# Mutating a nanobody against PhoB

The target is the bacterial phosphate regulon transcriptional regulatory protein PhoB.

Target sequence: MIVWGDLMINLGNYEVSIRGESIDLTLKEYELLKYLAMHRSRVFTRDDLLTAVWGYNYFGGPRTVDVHVRRLRMKIERHGVKIITTVRGVGYKFGE

Starting nanobody, numbered sequentially along the chain: QVKLEESGGGSVQAGGSLRLSCAASGHIGSLYNMGWFRQVPGKEREGVARISSIDGGTWYADSVRDRFTISQDNAKNTVYLQMNSLKLEDTAIYYCTLYDLDRGPHESDEPVWGQGTQVTVSS

All structures and binding effects described here are computed predictions, not experimental measurements.

## CDR1, CDR2 and the flanks of the site

Trial 1. Binder Ser30 hydrogen-bonds to target Arg71, and binder Ile54 rests on target Arg63 and Thr64. What comes of mutating serine 30 to glutamine and isoleucine 54 to glutamine?

Prediction: The pair is predicted to be harmless but no improvement, so the starting design remains the parent sequence. Both glutamines only graze the target, suggesting that neither original contact is essential.

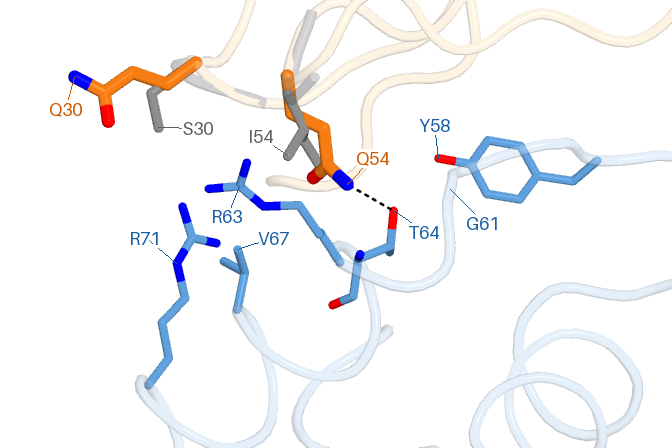
Serine 30 and isoleucine 54 to glutamine, with old side chains gray, new ones orange, and target residues, including Arg63, Thr64 and Arg71, blue. In every panel, a dashed line is a polar contact in that particular model; the text counts only contacts that most of the models share.

Trial 2. Binder Leu31 lies against target Val67 and Arg71, while binder Asp109 touches target Leu27 and forms a salt bridge with target Lys28. What about leucine 31 to tyrosine with aspartate 109 to glycine?

Prediction: This is computed to be unfavorable, and no reliable pose emerges. Crowding by the ring or loss of the salt bridge could be responsible.

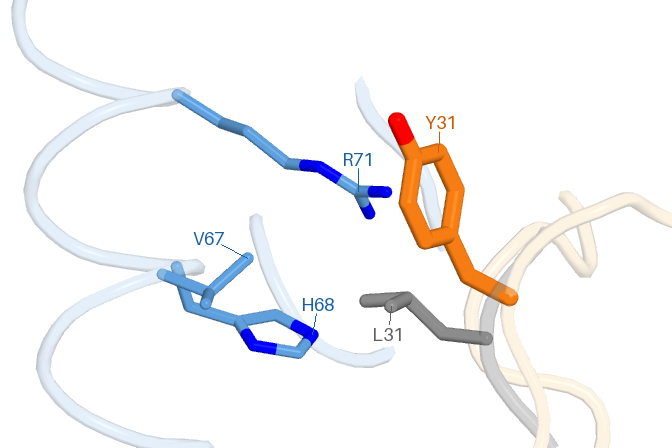
Leucine 31 to tyrosine, near target Val67, His68 and Arg71.

Trial 3. What if leucine 31 to tyrosine comes with isoleucine 54 to valine, shortening the side chain on target Arg63 and Thr64?

Prediction: The pair is predicted to be harmful, with an uncertain pose. Tyrosine, common to both setbacks, is suspect but never tested alone.

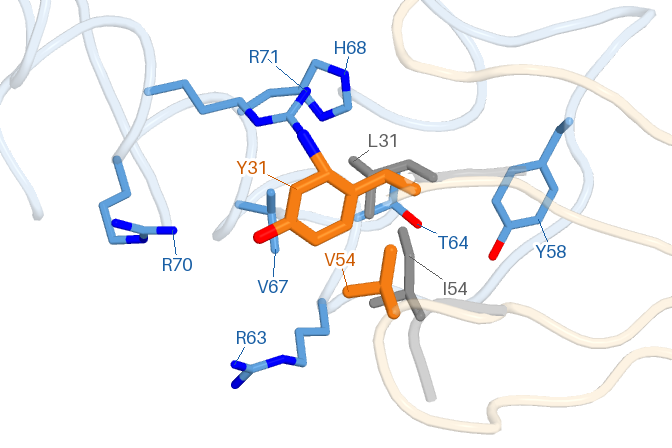
Leucine 31 to tyrosine and isoleucine 54 to valine, near target Arg63, Thr64, Val67 and Arg71.

## CDR2 and the loop around target Phe59

Trial 4. Binder Arg50 hydrogen-bonds to the backbone of target Asn57 and leans on target Phe59; binder Asp55 grazes target Gly61 and Arg63. How do arginine 50 to glutamate and aspartate 55 to tryptophan fare?

Prediction: They are computed to be unfavorable, leaving the contacts unresolved. Glutamate may suit the aromatic neighbor poorly, or tryptophan may crowd the loop.

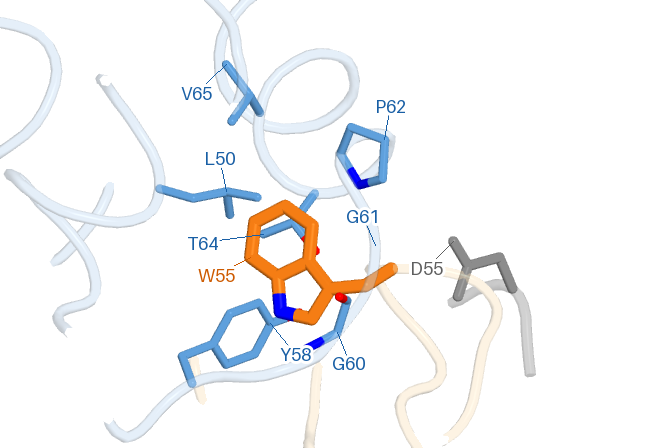
Aspartate 55 to tryptophan, overlaid on the parent pose near target Gly60, Gly61 and Pro62.

Trial 5. Binder Trp59 sits against target Phe59. What follows from tryptophan 59 to leucine, plus aspartate 55 to histidine beside target Arg63?

Prediction: The mutations are predicted to be harmful and yield no dependable pose. Removing a negative charge near the arginine is one possible cost.

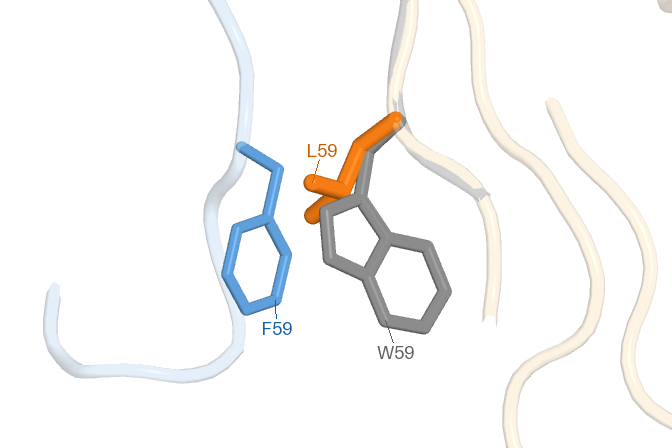
Tryptophan 59 to leucine, overlaid on the parent pose near target Phe59.

Trial 6. Binder Arg50 and Trp59 both press on target Phe59. What happens with arginine 50 to phenylalanine and tryptophan 59 to alanine?

Prediction: The result is computed to be strongly favorable and becomes the parent sequence. Binder Phe50 contacts target Phe59, which binder Ala59 only brushes. Binder Tyr99 gains target Tyr58, while binder Pro105 loses target Thr26. Less bulk may let the target's aromatic loop settle in, though neither mutation can be credited alone.

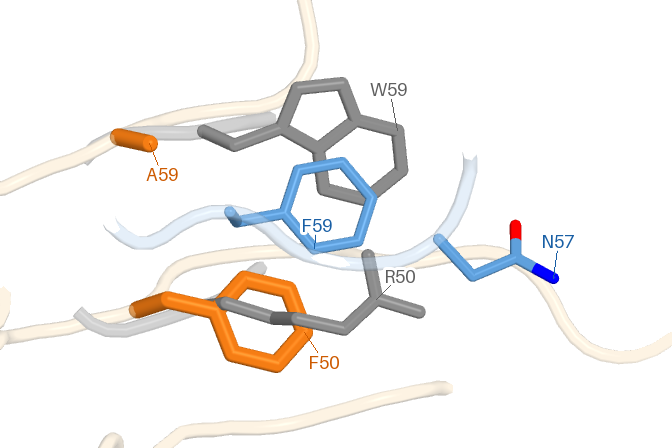
Arginine 50 to phenylalanine and tryptophan 59 to alanine, near target Asn57 and Phe59.

## CDR3 and its neighbors around target Leu27 and Tyr58

Trial 7. Binder Phe50 meets target Phe59, and binder Pro105 nestles against target Tyr14 and Leu27. What do phenylalanine 50 to leucine and proline 105 to histidine do?

Prediction: They are predicted to be very harmful, and the binder cannot be placed reliably. Proline's rigid ring may be needed to shape CDR3.

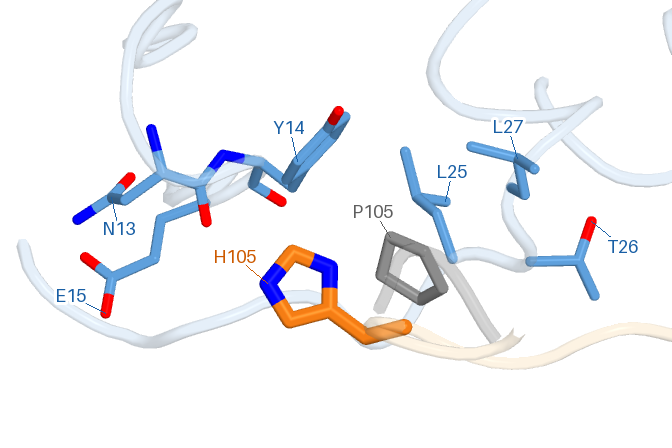
Proline 105 to histidine, overlaid on the parent pose near target Tyr14, Thr26 and Leu27.

Trial 8. Binder Leu101 contacts target Tyr58, and binder Gly104 skims target Thr26 and Leu27. What about leucine 101 to isoleucine with glycine 104 to isoleucine?

Prediction: This is computed to be highly unfavorable, with no clear pose. Side chains that branch close to the backbone could distort the loop, especially where glycine allows tight turns.

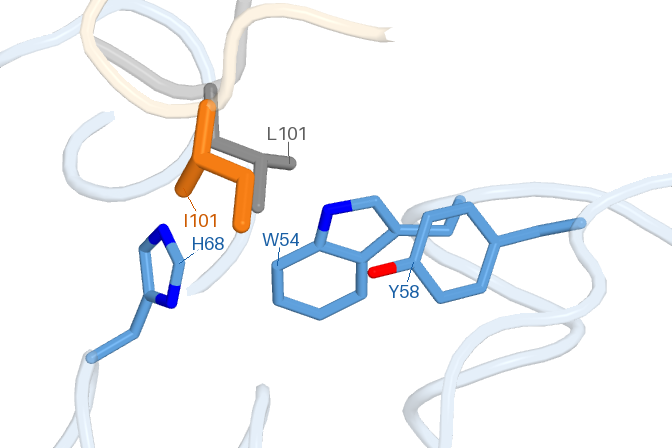
Leucine 101 to isoleucine, near target Trp54, Tyr58 and His68.

Trial 9. Binder Leu31 touches target Val67 and Arg71; binder Asp109 pairs with target Lys28 but lies near the like-charged target Glu31. How do leucine 31 to phenylalanine and aspartate 109 to glutamate fare?

Prediction: The pair is predicted to be very harmful, with no trustworthy pose. A ring may again fit poorly at 31, or the longer acid may approach target Glu31.

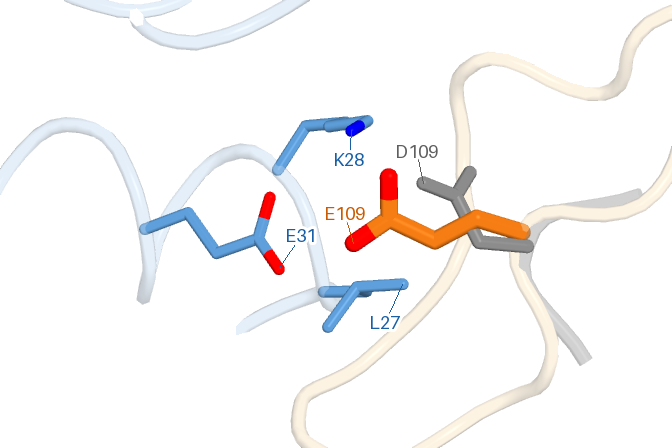
Aspartate 109 to glutamate, overlaid on the parent pose near target Leu27, Lys28 and Glu31.

Trial 10. Binder Ile54 rests on target Arg63 and Thr64, and binder Tyr99 on target Tyr58. What follows from isoleucine 54 to alanine and tyrosine 99 to phenylalanine?

Prediction: The change is computed to be unfavorable. Binder Ala54 makes no lasting contact, while binder Phe99 keeps target Tyr58. Lost packing or the missing hydroxyl could explain it.

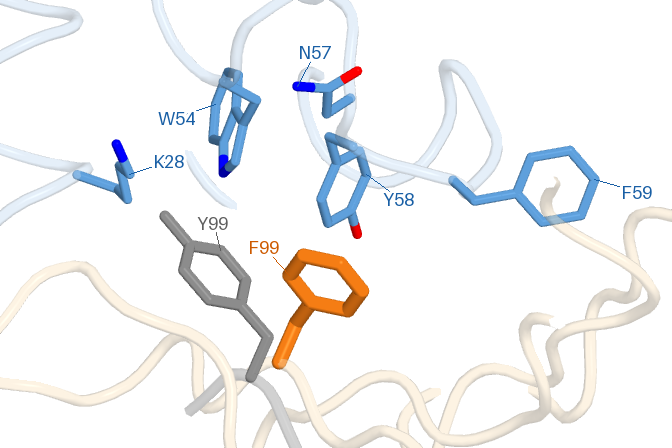
Tyrosine 99 to phenylalanine, near target Lys28 and Tyr58.

Trial 11. Binder Asn33 contacts target Tyr58, and binder Arg103 shares a backbone hydrogen bond with target Leu27. What comes of asparagine 33 to threonine and arginine 103 to lysine?

Prediction: Together they are predicted to be helpful, and both enter the parent sequence. Binder Lys103 keeps the bond and adds packing against target Leu27; binder Thr33 only grazes target Tyr58 and Gly60. Binder Phe37 and Leu101 gain target Phe59 and His68, respectively, suggesting a closer overall fit.

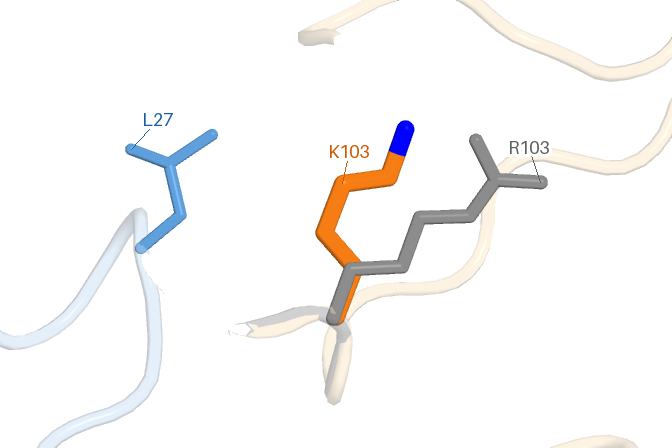
Arginine 103 to lysine, near target Leu27.

Trial 12. Binder Tyr99 lies on target Tyr58, and binder Pro105 on target Tyr14 and Leu27. What about tyrosine 99 to arginine with proline 105 to leucine?

Prediction: This is computed to be strongly unfavorable. Binder Arg99 keeps target Tyr58 but approaches the positive target Lys28, and binder Leu105 meets target Tyr14, Thr26 and Tyr30. Binder Thr33 gains packing, while binder Lys103 and His106 lose theirs. Repulsion and a shifted CDR3 are plausible causes.

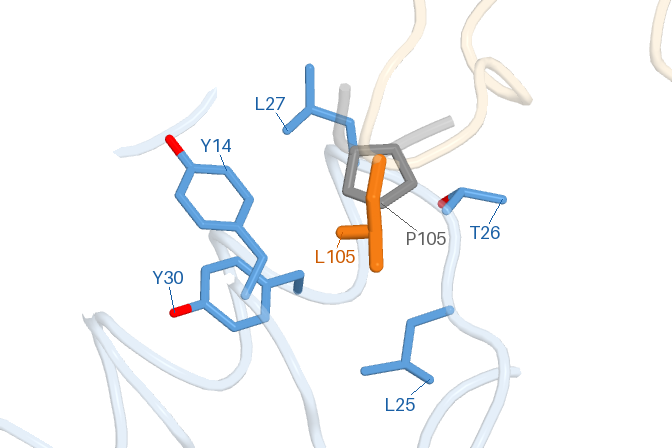
Proline 105 to leucine, near target Tyr14, Thr26, Leu27 and Tyr30.

Trial 13. Binder Ile54 touches target Arg63, Thr64 and Val67, and binder Asp109 still pairs with target Lys28. What do isoleucine 54 to tyrosine and aspartate 109 to leucine do?

Prediction: They are predicted to be very harmful, leaving the pose uncertain. Leucine cannot form the salt bridge, and tyrosine may crowd the target's helix.

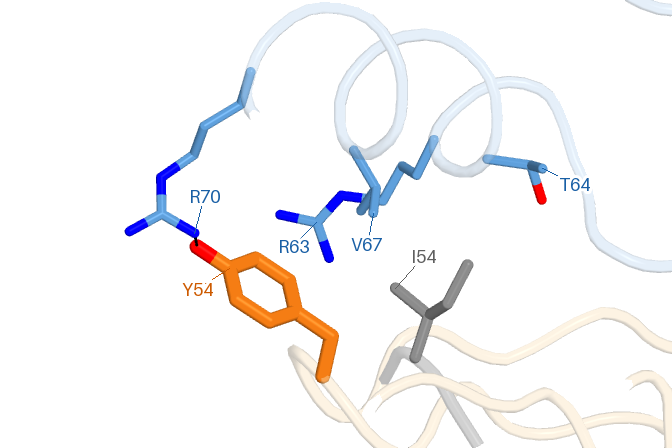
Isoleucine 54 to tyrosine, near target Arg63, Thr64 and Val67.

## The CDR2 face and surrounding contacts

Trial 14. Binder Phe50 lies against target Phe59, and binder Ser52 brushes target Gly60. How do phenylalanine 50 to serine and serine 52 to threonine fare?

Prediction: The pair is computed to be favorable and joins the parent sequence. Binder Ser50 still touches target Phe59 and hydrogen-bonds to its backbone; binder Thr52 skims target Tyr58 and Thr64. Binder Thr33 gains packing and a hydrogen bond with target Tyr58, and binder Ala59 closes on target Phe59, although binder Ile54 loses its helix contacts. A snugger fit to the loop apparently outweighs that loss.

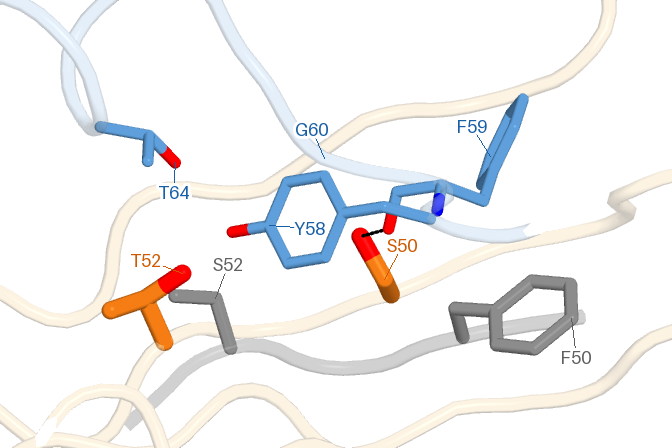
Phenylalanine 50 to serine and serine 52 to threonine, near target Tyr58, Phe59, Gly60 and Thr64.

Trial 15. Binder Thr52 lightly touches target Tyr58 and Thr64, while binder Lys103 holds target Leu27. What follows from threonine 52 to asparagine and lysine 103 to leucine?

Prediction: The mutations are predicted to be very harmful. Binder Asn52 has no stable contact, and binder Leu103 keeps only the backbone bond. Lost packing on target Leu27 may contribute.

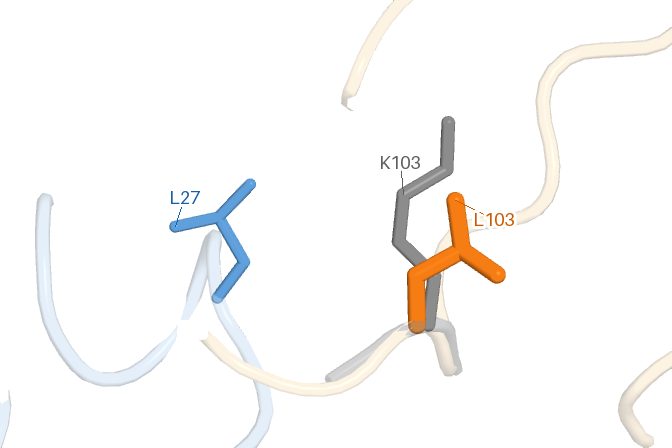
Lysine 103 to leucine, near target Leu27.

Trial 16. From those same parent contacts, what about threonine 52 to glutamine with lysine 103 to tyrosine?

Prediction: This is computed to be highly unfavorable. Binder Gln52 grazes target Arg63, Thr64 and Val67, and binder Tyr103 retains just the backbone bond. Binder Phe37 loses target Asn57 and binder His106 loses target Tyr14, perhaps because added bulk shifts the interface.

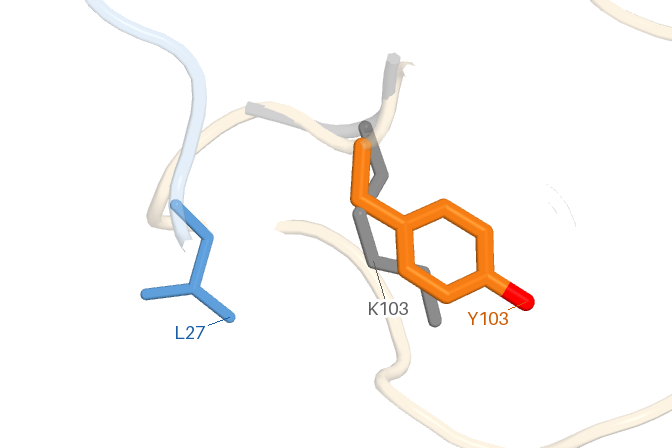
Lysine 103 to tyrosine, near target Leu27.

Trial 17. Binder Leu31 contacts target Val67 and Arg71, and binder Ala59 contacts target Phe59 and Gly60. What comes of leucine 31 to serine and alanine 59 to glycine?

Prediction: The pair is predicted to be very harmful. Binder Ser31 hydrogen-bonds to target Arg71, while binder Gly59 merely brushes target Phe59 and Gly61. The new bond probably cannot repay the lost nonpolar packing.

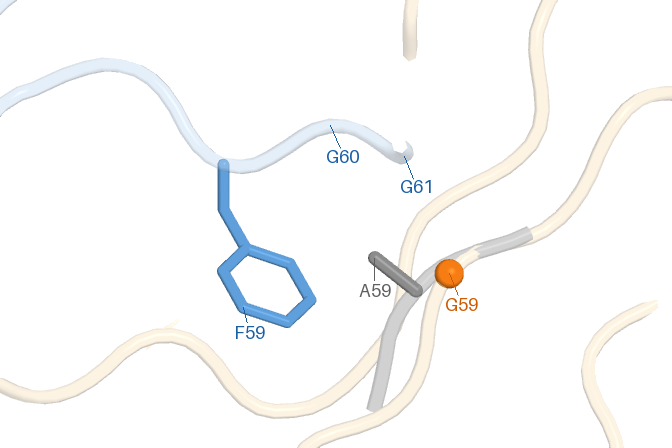
Alanine 59 to glycine, near target Phe59, Gly60 and Gly61.

## The whole interface

The best design comes from trial 14 and is computed to be far more favorable than the start, with a confidently modelled interface. It carries Thr33, Ser50, Thr52, Ala59 and Lys103.

Final sequence: QVKLEESGGGSVQAGGSLRLSCAASGHIGSLYTMGWFRQVPGKEREGVASITSIDGGTAYADSVRDRFTISQDNAKNTVYLQMNSLKLEDTAIYYCTLYDLDKGPHESDEPVWGQGTQVTVSS

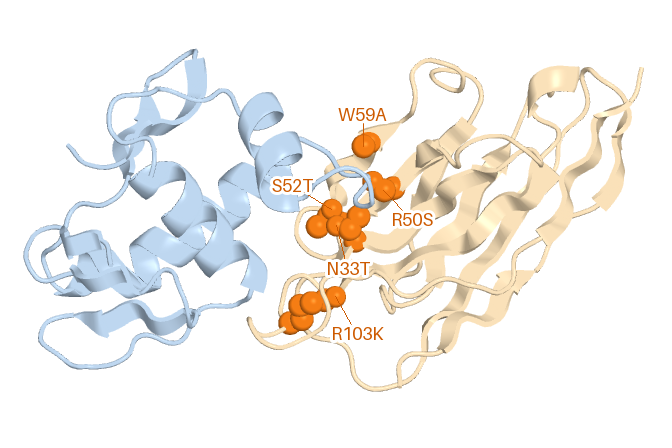
The final complex, with the target pale blue, the binder pale orange and side chains that differ from the start as orange spheres.

The predictions favor a binder that makes room for target Tyr58 and Phe59. On the binder, that means small hydrogen-bonding side chains at 33 and 50 and alanine at 59, supported by packing from Phe37, Tyr99 and Leu101. Around target Tyr14 and Leu27, they favor binder Lys103, a rigid Pro105 and His106, and against target Val67, the aliphatic binder Leu31. The binder's acidic Asp55, Asp102 and Asp109 pair with target Arg63, Arg71 and Lys28, respectively.

Because every mutation is tested with a partner, the warnings are tentative. The predictions disfavor rings or serine at binder position 31, amides at 52, positive charge at 99, leucine or tyrosine at 103, and replacement of binder Asp55, Gly104, Pro105 or Asp109.